The target is a HEPN domain-containing protein from Methanomicrobiales.

Target sequence: MIFSWSQFVEIAEYLKEQGDNNQIPQEAAYRCSVSRAYYGAYRHAQNYAKDESSYMPETNGTDHVRLREWFEDKNMTPISRRLRRLHQWRKECDYNEPFQNIPNLLMCVQNSISTARDIIASLK

Starting minibinder: QSNWSNKEGMTEEERQMVKFAASIVAFDNPRGITEKGGLETLGDLKMSLSEAKEMLPAIRRELAQ

In silico complex, binder last:
Amino acid sequence: MIFSWSQFVEIAEYLKEQGDNNQIPQEAAYRCSVSRAYYGAYRHAQNYAKDESSYMPETNGTDHVRLREWFEDKNMTPISRRLRRLHQWRKECDYNEPFQNIPNLLMCVQNSISTARDIIASLK
Amino acid sequence: QSNWSNKEGMTEEERQMVKFAASIVAFDNPRGITEKGGLETLGDLKMSLSEAKEMLPAIRRELAQ
Repeated sequence: MIFSWSQFVEIAEYLKEQGDNNQIPQEAAYRCSVSRAYYGAYRHAQNYAKDESSYMPETNGTDHVRLREWFEDKNMTPISRRLRRLHQWRKECDYNEPFQNIPNLLMCVQNSISTARDIIASLK
Repeated sequence: QSNWSNKEGMTEEERQMVKFAASIVAFDNPRGITEKGGLETLGDLKMSLSEAKEMLPAIRRELAQ
């Protein structure tokens, strides 16, 4: 099997399921699931933009925003909007003990996985 | 059918969905929530156009609290 970033979204689904079934600590599993779903979609989108020949990825934290701006410039606003939302939730899950912008973590996990799959499916 | 227009008639599950949807709509539309912007965001939740139009007033009420 050849690696693809969509496999990160499959790991996100697995982590969610293990948390659902209390096989691993539930909140940690959900937080990790959100993070992996975002990075699966983000790295896939980054590769798509690079393969279209006009985007030059950077290895620093500004690349998250630069990629979304590239999609805006291409009139792919739904991709940019979805990436922006998943990026914010990833930051919440990675860095915030009390959440500021996540009213329901399970719903965020479900939407992160679904939205990540939608982004990847849109960028073939 | 969900009763998005009547806060007192909503189930707890419906209330949680309104809170979640409101969070997303506000985040996706930082300059203000137009009907078009709200409906586009609610489309990401796999909601039909008809249901999204009915839910949007409940979302605006939630955000006004």

Every structure and effect described here is a model's prediction, and none has been checked by experiment.

The first step makes the binder swaps F27->A/K46->R, which are predicted to be strongly deleterious. In the starting design, F27 lies against the target's R84, R85 and Q88, with a backbone hydrogen bond to R84, while K46 forms a salt bridge with target D118. The variant has no reliable bound structure. Since arginine keeps the positive charge, the missing ring is the likelier cause, though the swaps are not tested separately.

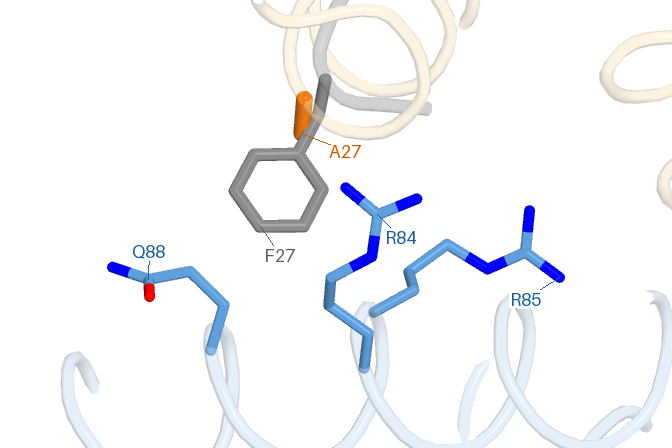
F27->A beside target R84, R85 and Q88, with the old side chain in gray, the new one in orange and the target's residues in blue. Here and below, any dashes link polar atoms that lie close in one sampled model; the text follows the consensus of the predictions, so the two can differ.

The starting sequence remains the working design, and on it F27->H/D28->G is also predicted to be strongly deleterious. Histidine offers a smaller, more polar ring. Glycine removes the carboxylate that pairs with target R81 and R85, and may loosen the binder's first helix. Either change could explain why the binder can no longer be placed with confidence.

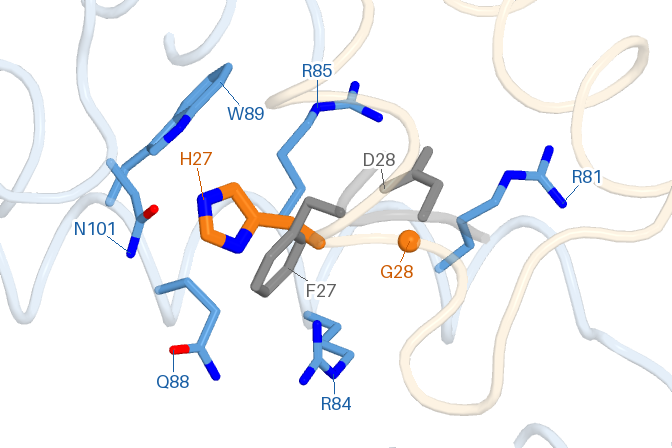
F27->H/D28->G with target residues including R81, R84, R85 and Q88.

Next comes M17->L/F20->Y/D28->N, predicted to be highly deleterious. Binder M17 only grazes target M107, but F20 nestles among the target's W89, M107, C108 and N111. Tyrosine brings a hydroxyl to that largely nonpolar patch, while asparagine removes the charge behind D28's salt bridges. No dependable complex emerges to show which matters more.

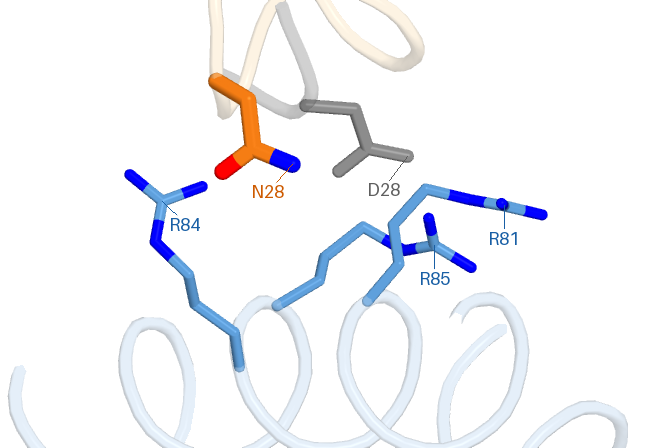
D28->N, overlaid on the earlier design's pose, near target R81, R84 and R85.

For D44->E/L45->I, the predicted effect is strongly deleterious. On the binder's second helix, D44 forms salt bridges with target R81, R82 and R85, and L45 brushes target N111. Both swaps preserve the general chemistry, yet the binding mode becomes uncertain. Perhaps the longer acid fits poorly, or the branched isoleucine disturbs the helix.

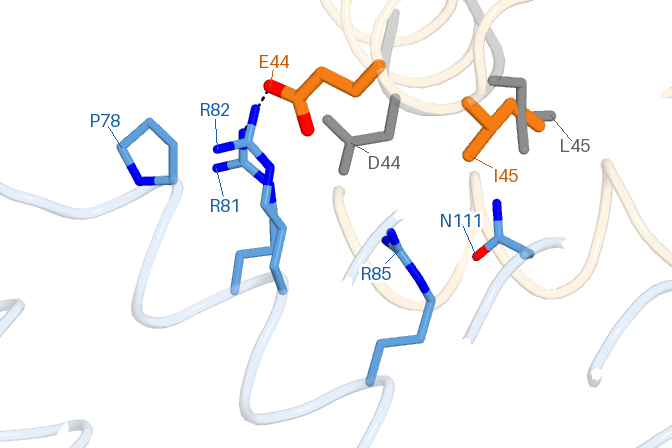
D44->E/L45->I with target residues including R81, R82, R85 and N111.

The swaps T41->V/D44->K/L45->R are predicted to be highly deleterious. Binder T41 has only a glancing contact with target R81, so there is little to lose there directly. The other swaps remove an acid and add positive charges near the target's arginines. Repulsion is a plausible reason that no convincing complex is found.

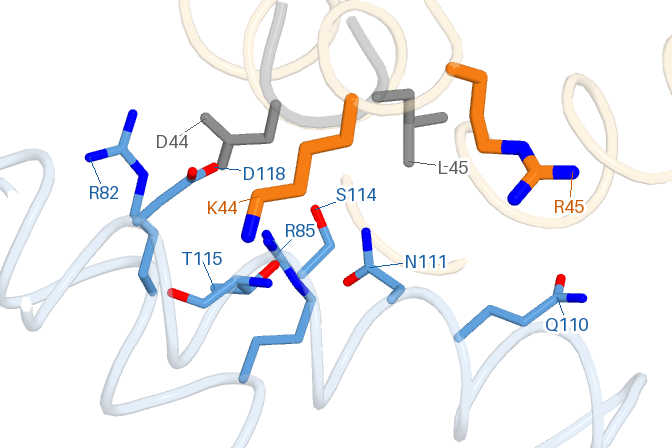
D44->K/L45->R, superimposed on the earlier pose, with target residues including R82, R85, N111 and D118.

With F20->I/S23->L/P30->Y, the prediction is again strongly deleterious. Isoleucine removes the flat ring that rests against target W89 and M107. Leucine enlarges a small residue sitting on target P103, and tyrosine replaces a loop proline that hardly reaches target R84. Lost packing, crowding or an altered loop could each contribute, but the variant's placement is too uncertain to tell.

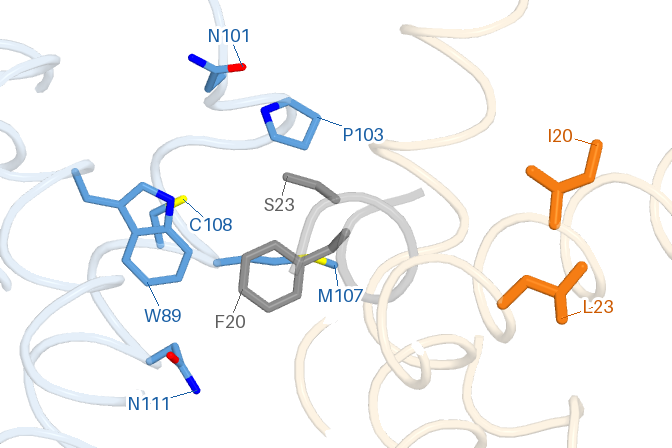
F20->I/S23->L on the earlier pose, with target residues including W89, P103 and M107.

The next step, K19->R/E40->M, is predicted to be deleterious. Both positions stay at the fringe of the interface, with binder residue 19 skimming target P103 and residue 40 skimming target R81. Elsewhere, binder F27 loses its packing against target R85. Removing an acid near the arginines may weaken the predicted attraction, though the local contacts offer no clear explanation.

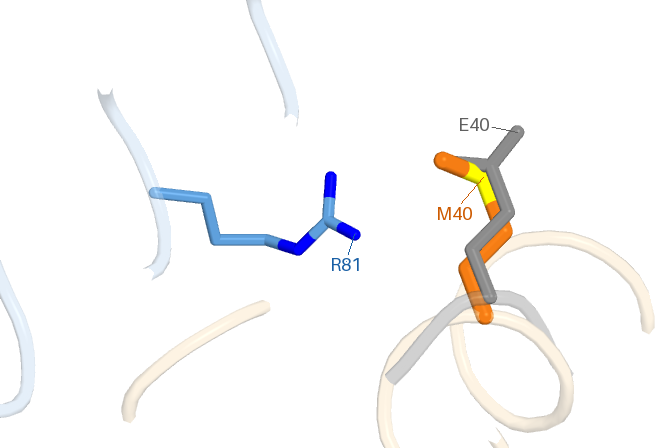
E40->M next to target R81.

Together, I24->M/D44->I/L45->Y are predicted to be deleterious. Methionine keeps I24's packing against target R85 and W89 and adds a backbone hydrogen bond to R85. The new tyrosine also leans on that arginine and hydrogen bonds to it, and binder F20 gains contact with target P103.

However, I44 merely rests against target R81, giving up D44's salt bridges. Binder F27 also loses its hydrogen bond to target R84, and binder D28 its packing on target R81. The new contacts apparently do not make up for these losses.

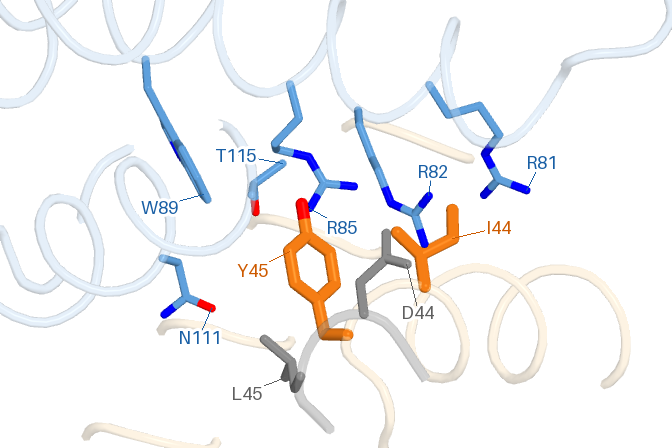
D44->I/L45->Y with target residues including R81, R82, R85 and W89.

The combination Q16->E/I24->V/G43->S is predicted to be beneficial. Valine packs against target R85 and W89 as isoleucine does, so a smaller nonpolar residue seems sufficient. Binder E16 lightly touches target P103, N104 and M107, while position 43 has no lasting contact before or after. Binder D28 even loses its salt bridge to target R81, so the contacts do not explain the gain. All three swaps enter the working design.

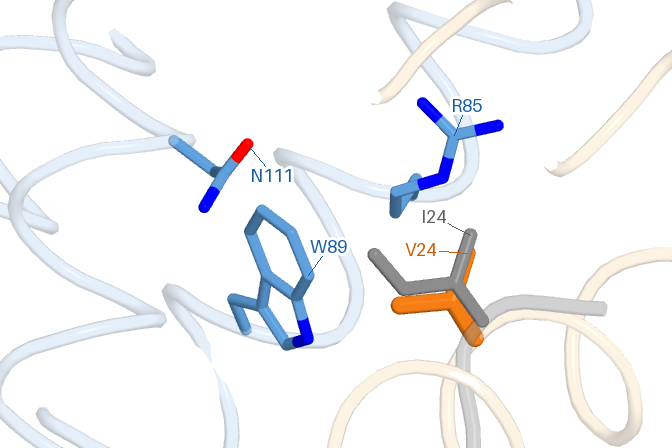
I24->V beside target R85, W89 and N111.

On this new background, F20->Y/E40->L/D44->I is predicted to be strongly deleterious. It removes acids facing the target's arginine cluster, including the salt-bridging D44, and adds a hydroxyl at the patch around target W89. No trustworthy pose results. Both F20->Y and D44->I have appeared in earlier losing combinations, which casts suspicion on them without isolating either.

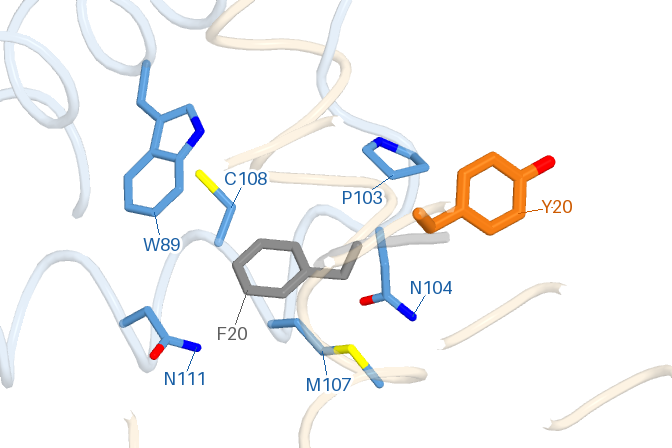
F20->Y, laid over the earlier pose, among target residues including W89, M107, C108 and N111.

A strongly deleterious effect is predicted for M17->W/V24->D/F27->W. Locally, each swap adds something: W17 reaches target N111 as well as M107, D24 forms a salt bridge with target R85, and W27 touches target N101 as well as Q88. Further contacts appear at binder positions 44 to 46.

In exchange, position 27 loses its backbone hydrogen bond to target R84. The binder also loses F20's packing on target N111, D28's packing on target R81 and D44's salt bridge to target R82. The bulky rings may shift the binder, and a charge against target W89 may be costly to bury.

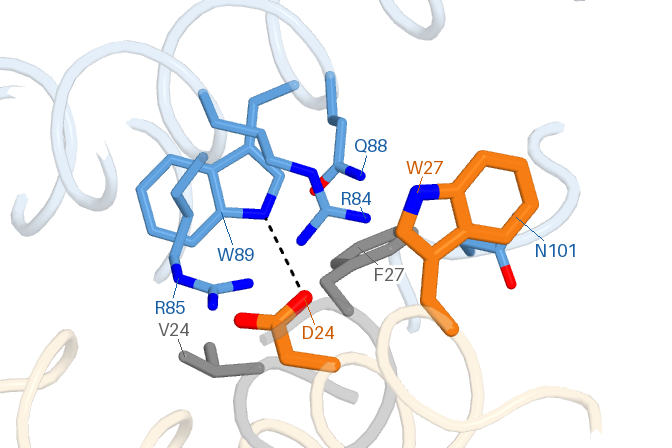
V24->D/F27->W with target R84, R85, Q88, W89 and N101.

The pair K19->M/P30->D is predicted to be highly deleterious. In the working design, K19 scarcely meets target P103 and P30 has no persistent contact, so the interface does not explain why the variant lacks a reliable pose. One possibility is that proline's rigidity helps the loop position the binder's helices.

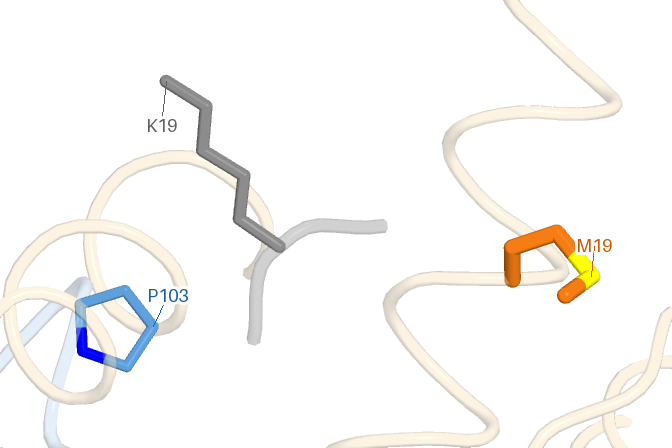
K19->M, overlaid on the earlier pose, near target P103.

Then S2->P/N6->R is predicted to be beneficial. Both positions lie in the binder's N-terminal loop, and neither holds a contact with the target before or after. The gains appear elsewhere: binder D28 recovers its salt bridge to target R81, binder E40 forms one with the same arginine, and binder D44 packs against target R82. The effect seems indirect, and both swaps are carried forward.

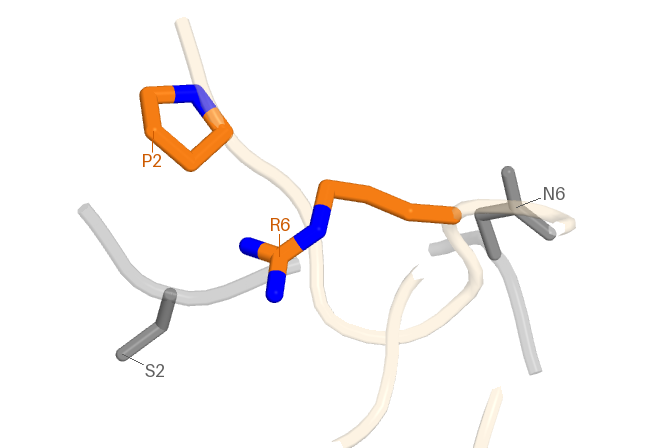
S2->P/N6->R, with the old binder laid onto the new pose and no target residue close enough to draw.

Applied to that working design, F20->Y/L45->V is predicted to be strongly deleterious. By now binder F20 contacts target W89, P103, M107, C108 and N111, and binder L45 rests on target N111. Valine shortens the latter side chain and is less suited to a helix. As in the earlier variants with Y20, the complex is uncertain, suggesting that the patch tolerates a hydroxyl poorly, although tyrosine is never tried alone.

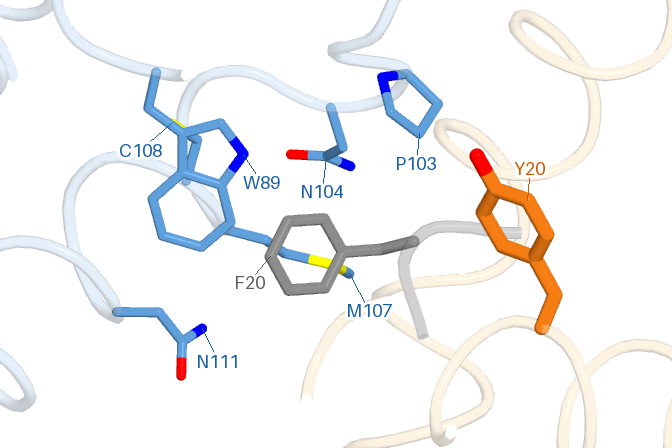
F20->Y on the earlier pose, with target residues including W89, P103, M107 and N111.

For F27->E/L45->F, the prediction is deleterious. Glutamate keeps the backbone hydrogen bond to target R84 but loses the ring's packing on target R84, R85 and Q88, and forms no salt bridge. Binder F45 only brushes target N111, while binder E40 gains a backbone hydrogen bond to target R81. Arginine has a nonpolar stem as well as a charged tip, and position 27 appears better served by packing than by an opposite charge.

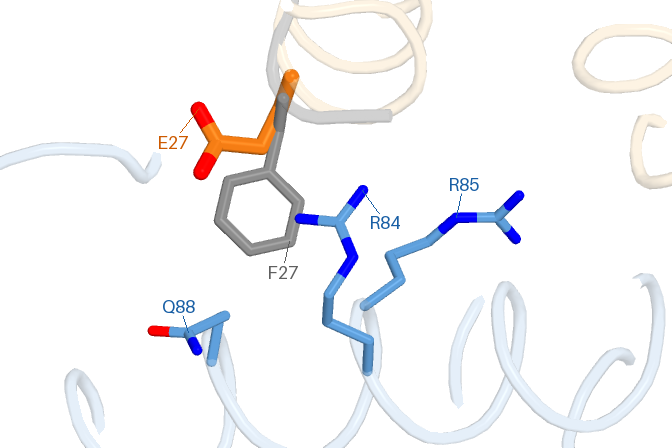
F27->E beside target R84, R85 and Q88.

The swaps E16->D/E40->P are predicted to be highly deleterious. Binder E16 has only light contacts around target N104, whereas E40 now pairs with target R81. Proline removes that charge and can distort a helix, and aspartate is a poorer helix former than glutamate. These changes may be why the binder finds no dependable placement.

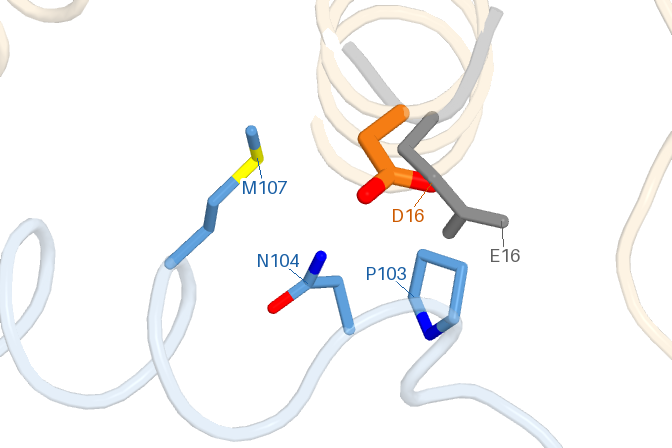
E16->D near target P103, N104 and M107.

With M17->R/M47->Y, the predicted effect is beneficial. Binder position 17 goes from packing against target M107 to just grazing it, and loop position 47 makes no stable target contact with either side chain. The contacts do not account for the improvement, though more polar residues may suit these positions if they face solvent. Both swaps join the working design.

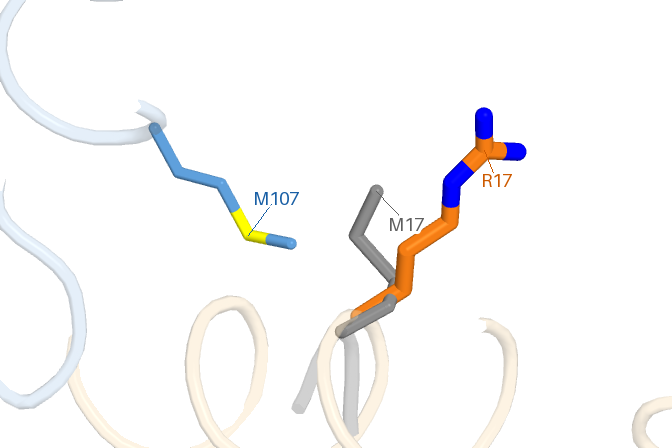
M17->R next to target M107.

The combination E16->K/F27->L/T41->Q is predicted to be deleterious. Leucine keeps the backbone hydrogen bond to target R84 and the packing on target R85 and Q88, but trades packing on R84 for W89. Binder positions 16 and 41 remain peripheral. Target P103 gains packing from binder K19 and loses it from F20, and binder D44 stops packing on target R85. Losing the ring may shift the interface, though the charge reversal at 16 could also contribute.

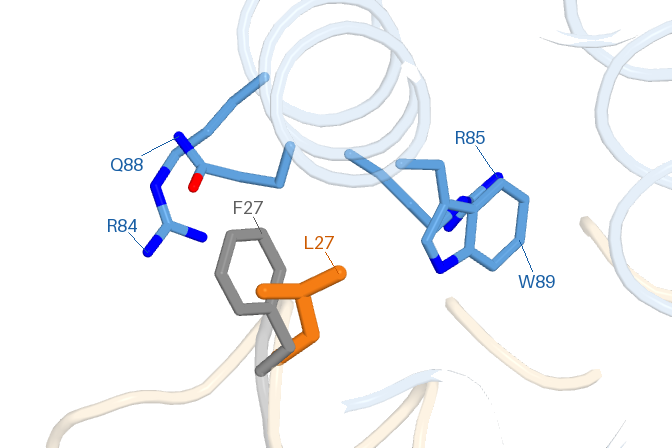
F27->L with target R84, R85, Q88 and W89.

The best design overall therefore carries S2->P/N6->R/Q16->E/M17->R/I24->V/G43->S/M47->Y. Relative to the start, these swaps together are predicted to be strongly beneficial, and the interface is modelled with confidence.

Final sequence: QPNWSRKEGMTEEERERVKFAASVVAFDNPRGITEKGGLETLSDLKYSLSEAKEMLPAIRRELAQ

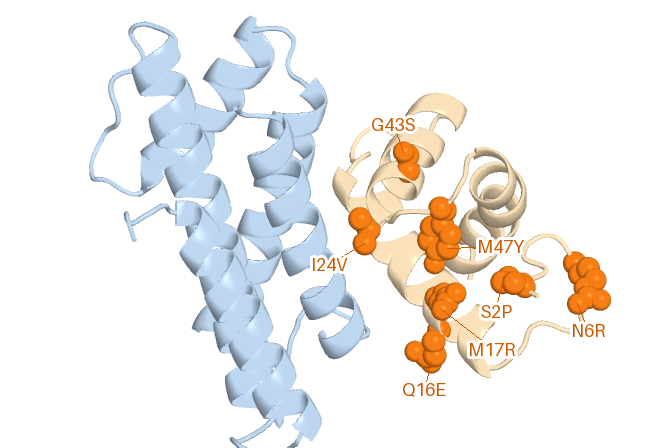
The whole final complex, with the target in pale blue, the binder in pale orange and side chains that differ from the start as orange spheres.

For this target, the predictions favor nonpolar packing alongside well-placed acids. On the binder's first helix, that means phenylalanine at 20 for the patch around target W89 and M107, a compact nonpolar residue such as valine at 24 against target R85 and W89, and phenylalanine at 27 across target R84, R85 and Q88. The binder's D28, E40 and D44 supply negative charge to the cluster of target R81, R82 and R85. Around them, the best design keeps a small S23 on target P103, L45 on target N111 and a positive K46 opposite target D118.

The predictions disfavor combinations that replace either phenylalanine, alter those acids or L45, put a charge at 24, add proline to the second helix or remove it from position 30. Because the swaps come in groups, these are patterns rather than verdicts on single residues. The favored steps leave the aromatic and salt-bridging side chains in place and mostly change the binder at the edge of the interface or away from it.